Substitutions in an antibody Fv modelled against a grass DUF952 protein

The starting design was an antibody Fv, a pair of heavy and light variable domains, modelled against a DUF952 domain-containing protein from the grass family, Poaceae. All structures and binding changes described here were computed, and none was measured at the bench.

Target sequence: MAKPLPQEFVYRISTGDEWAELERTGCTLGGDLDRSTGCIHLSNLSQVKMTLKNFFLGRTDLYLLQIDTAMLADGLIYEASDDSNYFPHFYGPHRSFAPLLLSAVVKADKIELANNDFTSCLLDGAAL

Starting design: VH: EVQLVQSGAEVKKPGSSVKVSCKASGGTFSSNGISWVRQAPGQGLEWMGVIIPTFGVWNYAQKFQGRVTITADESTSTAYMELSSLRSEDTAVYYCARINMDEILVDYWGQGTLVTVSS VL: NFMLTQPHSVSESPGKTVTISCTRSSGKIGDYYVQWYQQRPGSAPTTVIYENNKRPSGVPDRFSGSIDSSSNSASLTISGLKTEDEADYYCQSGGSLYNPQVFGGGTKLTVL

In silico complex, binder last:
Amino acid sequence: MAKPLPQEFVYRISTGDEWAELERTGCTLGGDLDRSTGCIHLSNLSQVKMTLKNFFLGRTDLYLLQIDTAMLADGLIYEASDDSNYFPHFYGPHRSFAPLLLSAVVKADKIELANNDFTSCLLDGAAL
Amino acid sequence: EVQLVQSGAEVKKPGSSVKVSCKASGGTFSSNGISWVRQAPGQGLEWMGVIIPTFGVWNYAQKFQGRVTITADESTSTAYMELSSLRSEDTAVYYCARINMDEILVDYWGQGTLVTVSS
Amino acid sequence: NFMLTQPHSVSESPGKTVTISCTRSSGKIGDYYVQWYQQRPGSAPTTVIYENNKRPSGVPDRFSGSIDSSSNSASLTISGLKTEDEADYYCQSGGSLYNPQVFGGGTKLTVL
């Protein structure tokens, strides 16, 4: 599968507690997966939309973080899983496993489910 | 290629718990979802729940809420499904399945784990 | 909450076309993607259709999926039927706050 073109934004689904901790401390090294693999795992918007719609109707405790790829610079690498799909991974410079900074988060929307659909402007494809 | 290898068959008494493992080999676990599906003898497929390790989130079908726990250990590329308070109607083959997160495609299935609940 | 209803069994001769229906009891079939799985006896399922009408790599193009909003149903169509297509077939869809994903009851396809 072809490597995707760079995007203006990448995204992270976060719990309210994880978002509050990032706001409080100003940075994050992520959760268990991120720490064990040495990069912050992110996704594109379509991956988020598909995940939420297909598996997470009924959750009320999630935030969608919109992250400026320019703030991640050359620390952001798109990598394929073993069979095809590319996901954005933030390694920091020279694969140093640098923290994801709050300053890179352009917007954090609480994800709300109404009328069998999401009510976040980020999920509706509106650009910021 | 990716293979999902599940733990072996188990025989359990009513009221006990079972924990089935699902190990990904020949690939990575980290960018994909893992769902669990069961099939009672002679019956159809029944969706139990999912974990999306990349986002650190999970969800369960209401029928299993309070009895099922789905977890993942990224360091070993292994997902787990634990079902508690077992009853005879929980006798089934339990499958793990990997979900491609770009397309919501189930691209690999484990071989299945027979759990028999009998007194 | 909702159900997906499939015929219990269907049969058809080699070379012919069979269609397996999947009717949604509440909510609109077209609002959520439908997947189709094939399960041969003694084996794990495999995906034959995802996102209503897309085929995974390796699935022959004689397998196709469609949505009919007027009957609130999805269909799996297998043309040029082969004896190796004899299997159980399950549809799956989502969109319930209580059950994010639901399987249909399954259809046994016999190739005579």
């Amino acid at each position: 599968m072809a490597k995707p073109l760079p995007q203006e934004f990448v995204y992270r689904i976060s719990t309210g507690d994880e978002w509050a901790e990032l706001e409080r401390t100003g940075c994050t090294l992520g959760g268990d997966l991120d720490r064990s693999t040495g990069c912050i795992h992110l996704s594109n918007l379509s991956q988020v939309k598909m995940t939420l719609k297909n598996f997470f109707l009924g959750r009320t405790d999630l935030y969608l973080l919109q992250i400026d790829t320019a703030m991640l610079a050359d620390g952001l690498i798109y990598e394929a899983s073993d069979d095809s799909n590319y996901f954005p991974h933030f390694y920091g410079p020279h694969r140093s496993f640098a923290p994801l900074l709050l300053s890179a988060v352009v917007k954090a929307d609480k994800i709300e489910l109404a009328n069998n659909d999401f009510t976040s402007c980020l999920l509706d494809g509106a650009a910021l | 290629e990716v293979q999902l290898v599940q733990s072996g068959a188990e025989v359990k008494k009513p009221g006990s718990s079972v924990k089935v493992s699902c190990k990904a080999s020949g690939g990575t676990f980290s960018s994909n979802g893992i769902s669990w599906v069961r099939q009672a003898p002679g019956q159809g497929l029944e969706w139990m729940g999912v974990i999306i390790p990349t986002f650190g989130v999970w969800n369960y079908a209401q029928k299993f809420q309070g009895r099922v726990t789905i977890t993942a250990d990224e360091s070993t590329s292994t997902a787990y499904m634990e079902l508690s308070s077992l009853r005879s109607e929980d006798t089934a083959v339990y499958y793990c399945a990997r979900i491609n997160m770009d397309e919501i495609l189930v691209d690999y299935w484990g071989q299945g784990t027979l759990v028999t609940v009998s007194s | 909450n909702f159900m997906l209803t499939q015929p219990h069994s269907v049969s058809e001769s080699p070379g012919k076309t069979v269609t397996i229906s999947c009717t949604r009891s509440s909510g609109k079939i077209g609002d959520y993607y439908v997947q189709w799985y094939q399960q041969r006896p003694g084996s794990a399922p495999t995906t034959v259709i995802y996102e209503n009408n897309k085929r995974p790599s390796g699935v022959p193009d004689r397998f196709s999926g469609s949505i009919d909003s007027s009957s609130n149903s999805a269909s799996l169509t297998i043309s040029g039927l082969k004896t190796e297509d004899e299997a159980d077939y399950y549809c799956q869809s989502g969109g319930s706050l209580y059950n994010p994903q639901v399987f249909g009851g399954g259809t046994k396809l016999t190739v005579l």

With residues numbered sequentially along each chain, the Fv sat across the target's helical stretch from Gln47 to Phe55 and the loop that follows. Heavy Val50, Ile99 and Ile104 and light Pro100 and Gln101 surrounded target Phe55. The heavy chain's own Phe55, in CDR-H2, lay against target Ile13, Ser43 and Thr51, while heavy Arg98 formed a salt bridge with target Asp82. This design served as the first running best.

Trial 1, heavy p.Arg98Tyr + p.Ile104Asn, was predicted to bind far worse than the start. It removed the positive charge paired with target Asp82 and put a polar amide where isoleucine had rested against target Met50, Asn54 and Phe55. Either loss could have mattered, but the variant could not be placed reliably and the two effects were not separated.

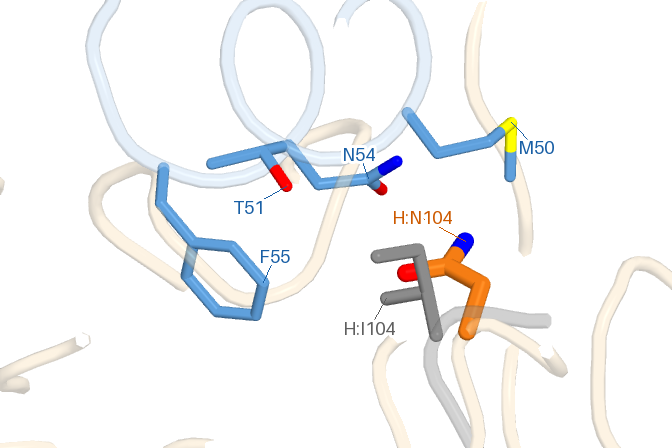
Heavy p.Ile104Asn overlaid on the earlier pose, with the old side chain gray, the new one orange and target Met50, Thr51, Asn54 and Phe55 blue. Here and below, any dashes link polar atoms that lie close in one sampled model; the text counts only contacts that most of the models share.

In trial 2, heavy p.Phe55Gly was expected to hurt binding and was dropped. Glycine has no side chain to replace the ring against target Ile13, Ser43 and Thr51, and it makes a loop more flexible. Both are plausible costs, although no dependable structure emerged to confirm them.

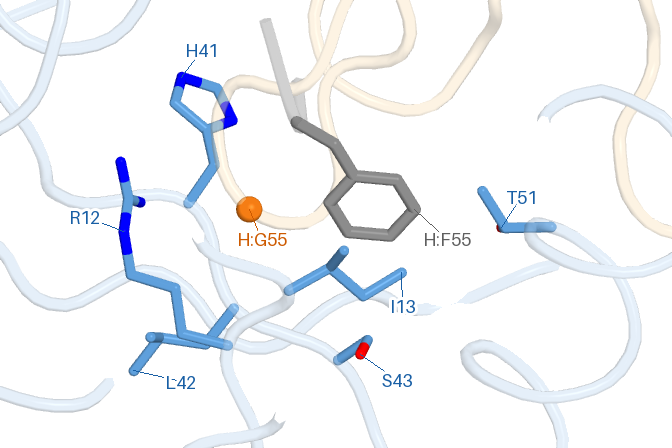
Heavy p.Phe55Gly near target Ile13, Ser43 and Thr51.

Trial 3, light p.Gln101Arg, was predicted to bind better and became the running best. Like glutamine, arginine at this CDR-L3 position touched target Phe55 and hydrogen-bonded to the backbone of target Asn54, but it also bonded to the Asn54 side chain. Its longer reach and additional hydrogen-bond donors probably suited this end of the helix. Elsewhere, heavy Ile52 gained contact with target Thr51, and light Leu97 with target Asn116.

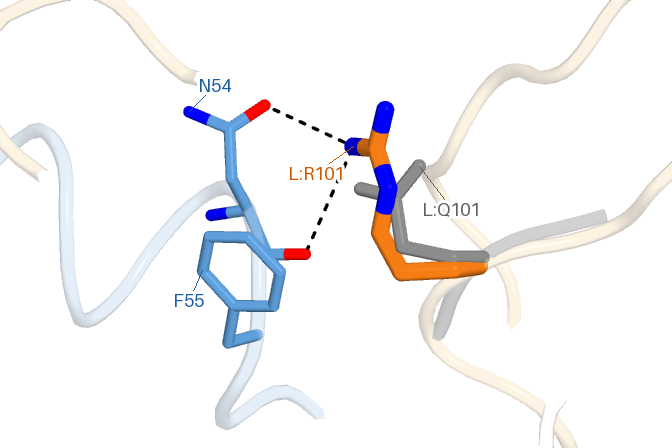
Light p.Gln101Arg beside target Asn54 and Phe55.

Trial 4 combined heavy p.Val57Tyr + light p.Leu97Arg, was predicted to be severely damaging, and was set aside. The valine had touched target Phe56, and the leucine target Leu57 and Asn116. A bulky ring may have crowded the first site, or a charge may have suited the second poorly, but the new arrangement was too uncertain to tell.

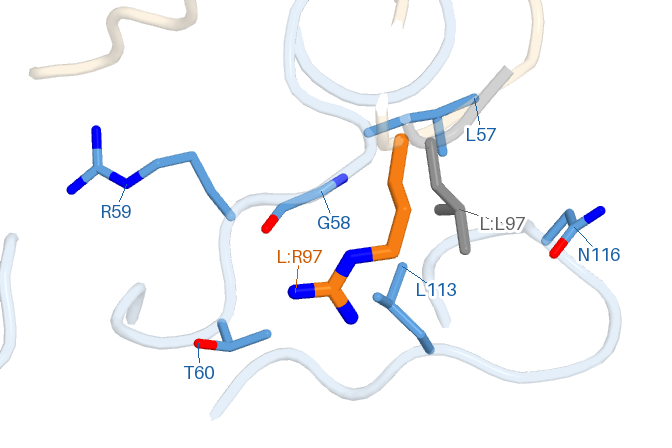
Light p.Leu97Arg overlaid on the earlier pose, near target Leu57, Gly58, Leu113 and Asn116.

Heavy p.Phe55Ser + light p.Leu97His, in trial 5, was predicted to be tolerated, with no clear gain to displace the running best. Serine traded the ring's packing against target Ile13 and Ser43 for a hydrogen bond to Ser43. Histidine left target Leu57 for Gly58 and Leu113 and hydrogen-bonded to Asn116. Contacts also shifted elsewhere, and the new polar interactions may have offset the lost packing.

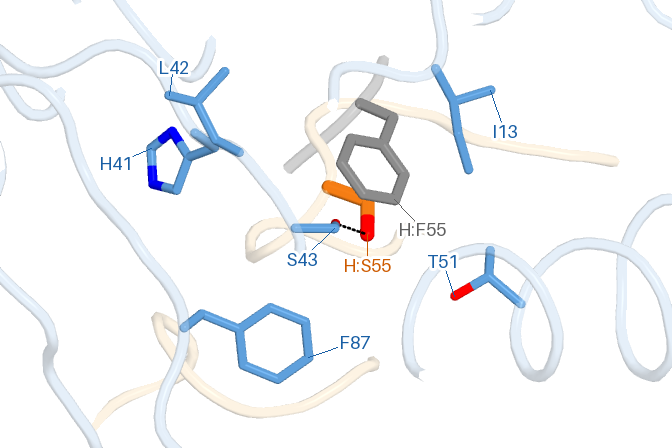
Heavy p.Phe55Ser among target Ile13, His41, Ser43 and Thr51.

Trial 6 introduced light p.Arg101Pro, which was predicted to be very harmful and was not kept. Proline cannot donate the hydrogen bonds that arginine made to target Asn54, and its ring restricts the backbone. The modelling gave no trustworthy placement, so lost bonding and a distorted CDR-L3 remained inferences.

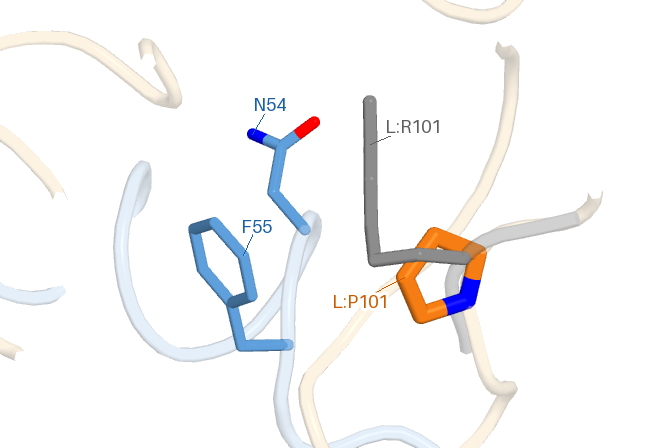
Light p.Arg101Pro overlaid on the earlier pose, beside target Asn54 and Phe55.

With heavy p.Met101Trp + light p.Leu97Phe, trial 7 was predicted to bind worse, and the running best stood. Methionine in CDR-H3 had touched target Thr51 and Phe55, whereas tryptophan lay against target Gln47, Met50, Asn85 and Phe87. The light-chain phenylalanine met target Gly58 and Leu113 in place of Leu57 and Asn116. Heavy Ile104 also lost target Phe55, suggesting that the new contacts did not repay looser packing around that ring.

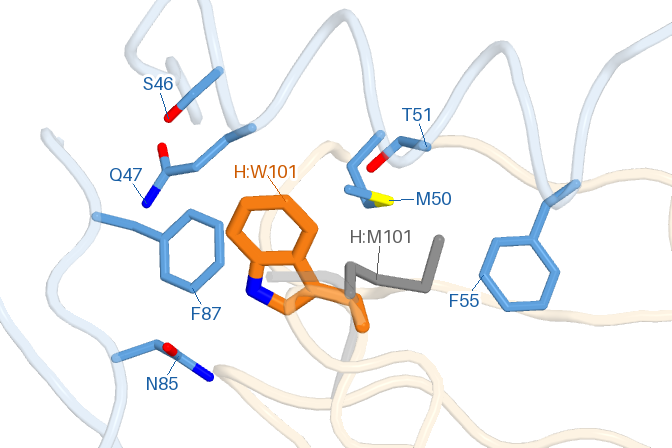
Heavy p.Met101Trp with target Gln47, Met50, Thr51, Phe55, Asn85 and Phe87.

In trial 8, heavy p.Phe55Trp + light p.Gly95Thr was expected to hurt greatly and was discarded. The phenylalanine had rested against target Ile13 and Ser43, while the glycine only grazed target Leu57 and Asn116. Both substitutions added bulk, so crowding was possible at either site, but there was no reliable pose in which to locate it.

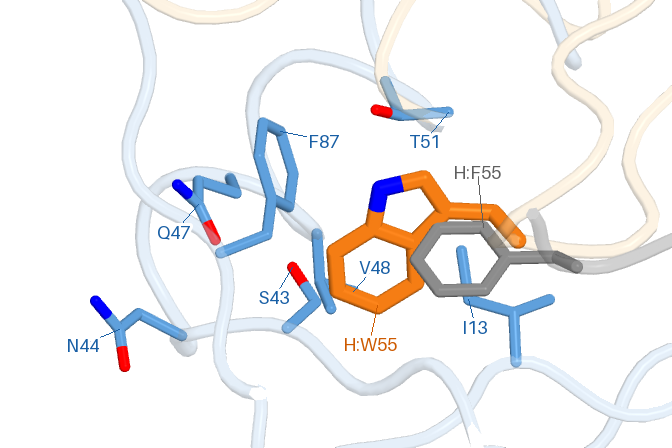
Heavy p.Phe55Trp overlaid on the earlier pose, near target Ile13, Ser43, Gln47 and Thr51.

Trial 9, heavy p.Ile52Tyr, was predicted to bind far worse and was not retained. This CDR-H2 isoleucine had fitted against target Thr51 and Phe56. A long, rigid aromatic side chain probably needed more room than the site offered, though the variant's own contacts could not be established.

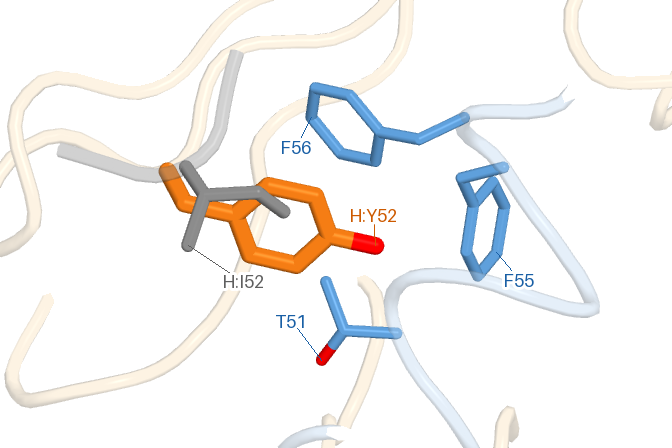
Heavy p.Ile52Tyr overlaid on the earlier pose, with target Thr51, Phe55 and Phe56.

Trial 10 paired heavy p.Asn32Tyr + light p.Asp31Asn and was predicted to be advantageous, so both joined light Arg101 in the running best. In CDR-H1, tyrosine replaced a hydrogen bond to target Asn85 with one to target Asp82. In CDR-L1, the backbone hydrogen bond to target Lys53 survived the removal of a negative charge. The tyrosine's reach to an acidic partner offered the more visible explanation, but neither substitution was tried alone.

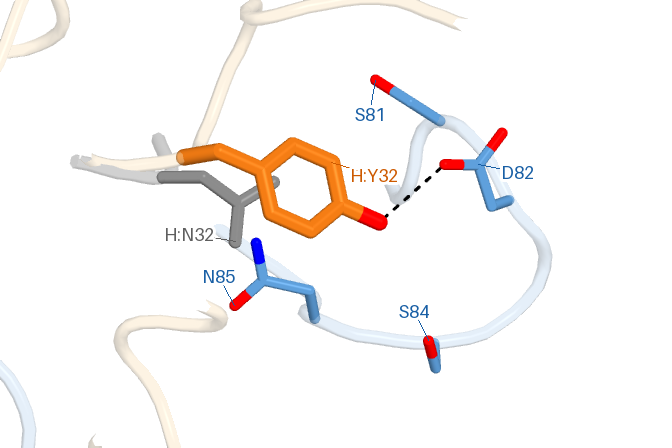
Heavy p.Asn32Tyr beside target Ser81, Asp82, Ser84 and Asn85.

Heavy p.Glu103Leu + p.Ile104Ser, in trial 11, was predicted to be harmful and was left behind. The glutamate had only brushed target Met50, and its replacement touched target Met1. Serine hydrogen-bonded to target Asn54 but gave up isoleucine's packing against Met50, Asn54 and Phe55, while light Tyr32 lost target Leu57. The polar contact may have been poor compensation for that hydrophobic cover.

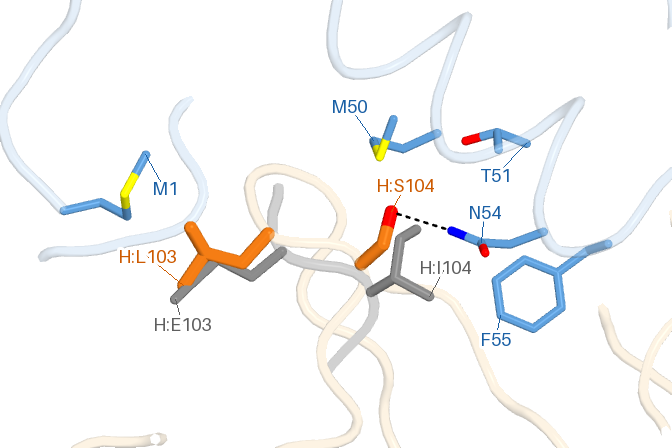
Heavy p.Glu103Leu + p.Ile104Ser with target Met1, Met50, Asn54 and Phe55.

For trial 12, heavy p.Met101His + p.Ile104Tyr, binding was predicted to be far worse, and neither was kept. The original side chains had together covered target Met50, Thr51, Asn54 and Phe55. Stiffer, more polar rings may have fitted that helical face badly, although the variant settled into no dependable position.

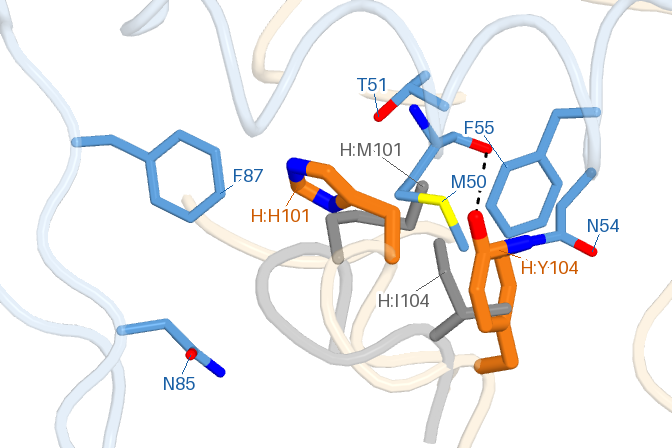
Heavy p.Met101His + p.Ile104Tyr near target Met50, Thr51, Asn54 and Phe55.

Trial 13, heavy p.Ile104Val + light p.Leu97Ser, was predicted to be harmless but no better, leaving the running best unchanged. Valine retained target Asn54 while losing Met50 and Phe55, and serine retained target Leu57 while losing Leu113 and Asn116. Heavy Asn100 took over from heavy Ser31 in hydrogen-bonding to target Asn85. The thinner contacts did not explain the neutral result, though valine does preserve isoleucine's branched, hydrophobic character.

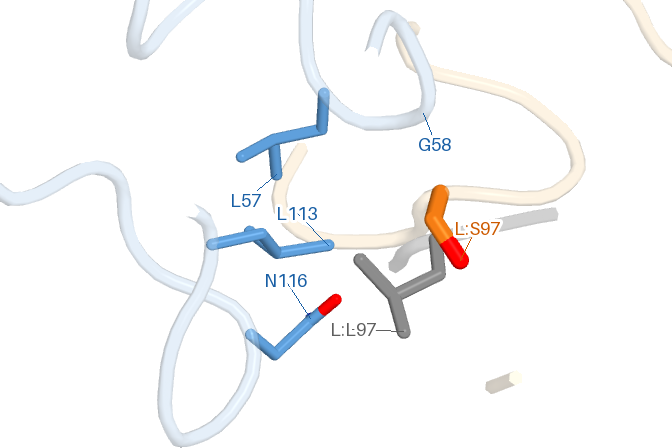
Light p.Leu97Ser among target Leu57, Gly58, Leu113 and Asn116.

In trial 14, light p.Gly95Ile was predicted to be highly damaging and was dropped. In the running best, this CDR-L3 glycine hydrogen-bonded through its backbone to target Asn116. Glycine allows close approaches and backbone angles that isoleucine resists, a possible explanation in the absence of a credible pose. The same reasoning would fit the threonine placed here in trial 8.

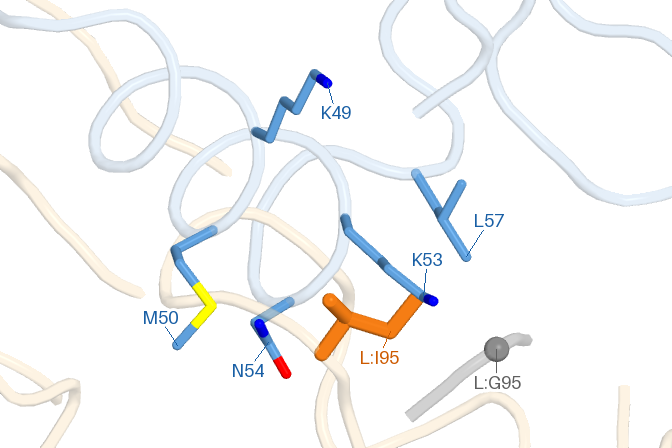
Light p.Gly95Ile overlaid on the earlier pose, near target Met50, Lys53, Asn54 and Leu57.

Trial 15 brought heavy p.Thr54Met + p.Val57Ile, which was expected to help and was carried into the running best. Methionine touched target His41 and Phe87, as threonine had, while isoleucine kept target Phe56 and also reached Ile13. Somewhat larger hydrophobic side chains may have filled the space under CDR-H2 more completely, but the credit belonged to the pair.

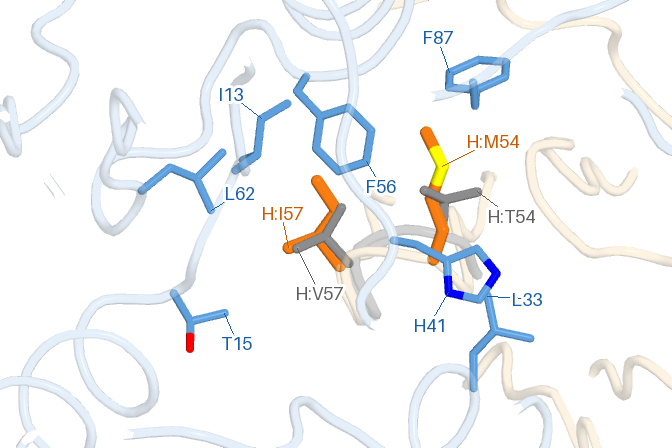
Heavy p.Thr54Met + p.Val57Ile with target Ile13, His41, Phe56 and Phe87.

With heavy p.Met54Ile + p.Ile104Leu, trial 16 was predicted to bind worse and was not adopted. The new isoleucine still touched target His41 and Phe87, and leucine kept target Asn54 and Phe55 but lost Met50. Heavy Phe55 gained target Thr51. Since both replacements were hydrophobic, shape was the likelier problem, at either position or both.

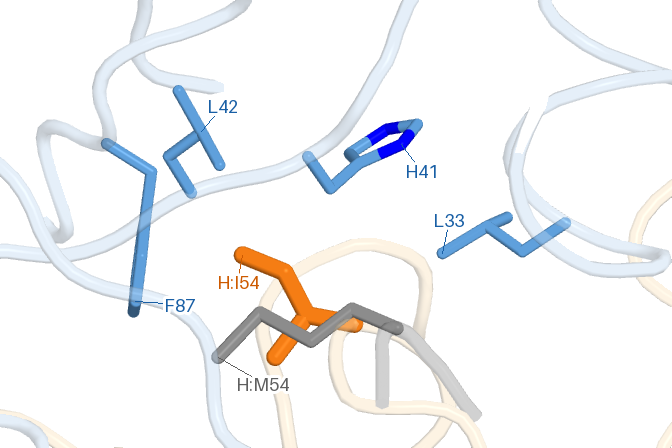
Heavy p.Met54Ile beside target Leu33, His41, Leu42 and Phe87.

Trial 17, heavy p.Met101Trp on its own, was expected to hurt, and methionine stayed. Tryptophan kept target Thr51 and Phe55 and added Phe87, but its neighbours shifted. Heavy Ile52 lost target Thr51, and heavy Ser31 and Tyr32 lost contacts with target Asn85. New hydrogen bonds from heavy Asn100 to target Asn85 and from light Arg101 to the backbone of target Asn54 apparently did not compensate. As in trial 7, the large ring may have disturbed the surrounding fit.

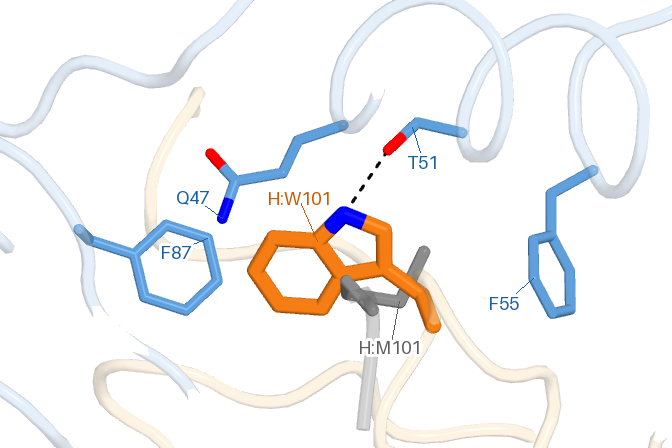
Heavy p.Met101Trp near target Gln47, Thr51, Phe55 and Phe87.

The best design overall was that of trial 15, carrying heavy p.Asn32Tyr + p.Thr54Met + p.Val57Ile and light p.Asp31Asn + p.Gln101Arg. It was predicted to bind far better than the start, and its interface was modelled with confidence.

Final design: VH: EVQLVQSGAEVKKPGSSVKVSCKASGGTFSSYGISWVRQAPGQGLEWMGVIIPMFGIWNYAQKFQGRVTITADESTSTAYMELSSLRSEDTAVYYCARINMDEILVDYWGQGTLVTVSS VL: NFMLTQPHSVSESPGKTVTISCTRSSGKIGNYYVQWYQQRPGSAPTTVIYENNKRPSGVPDRFSGSIDSSSNSASLTISGLKTEDEADYYCQSGGSLYNPRVFGGGTKLTVL

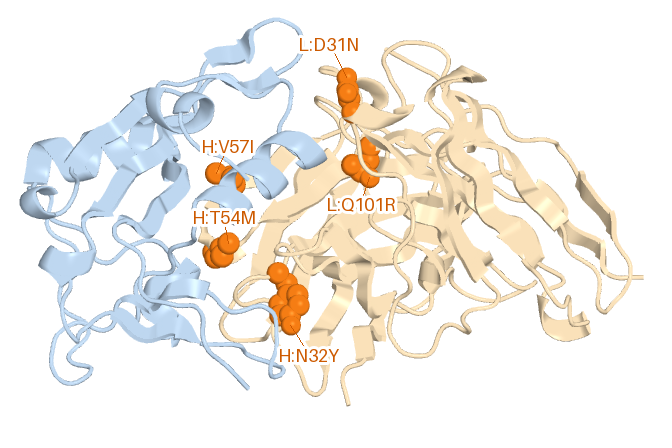
The whole final complex, with the target pale blue, the binder pale orange and side chains that differ from the start as orange spheres.

The predictions favored a binder that enclosed target Phe55 and Phe56 in moderately sized hydrophobic side chains, supplied by heavy Val50, Ile52, Ile57, Ile99, Met101 and Ile104 and light Pro100, with heavy Met54 against target His41 and Phe87. Around this patch they favored polar groups with reach: light Arg101 for target Asn54, and heavy Tyr32 and Arg98 for target Asp82. Among the retained substitutions, only light Arg101 was predicted to help in isolation, so the others are best carried as pairs.

The predictions also favored keeping glycine at light 95, and avoiding proline at light 101, glycine at heavy 55 and large rings at heavy 52 and 101. Heavy 104 appeared to suit isoleucine or valine, although it was never changed alone. There was some room for polar side chains, with serine at heavy 55 and histidine or serine at light 97 predicted to be tolerated in the combinations tried.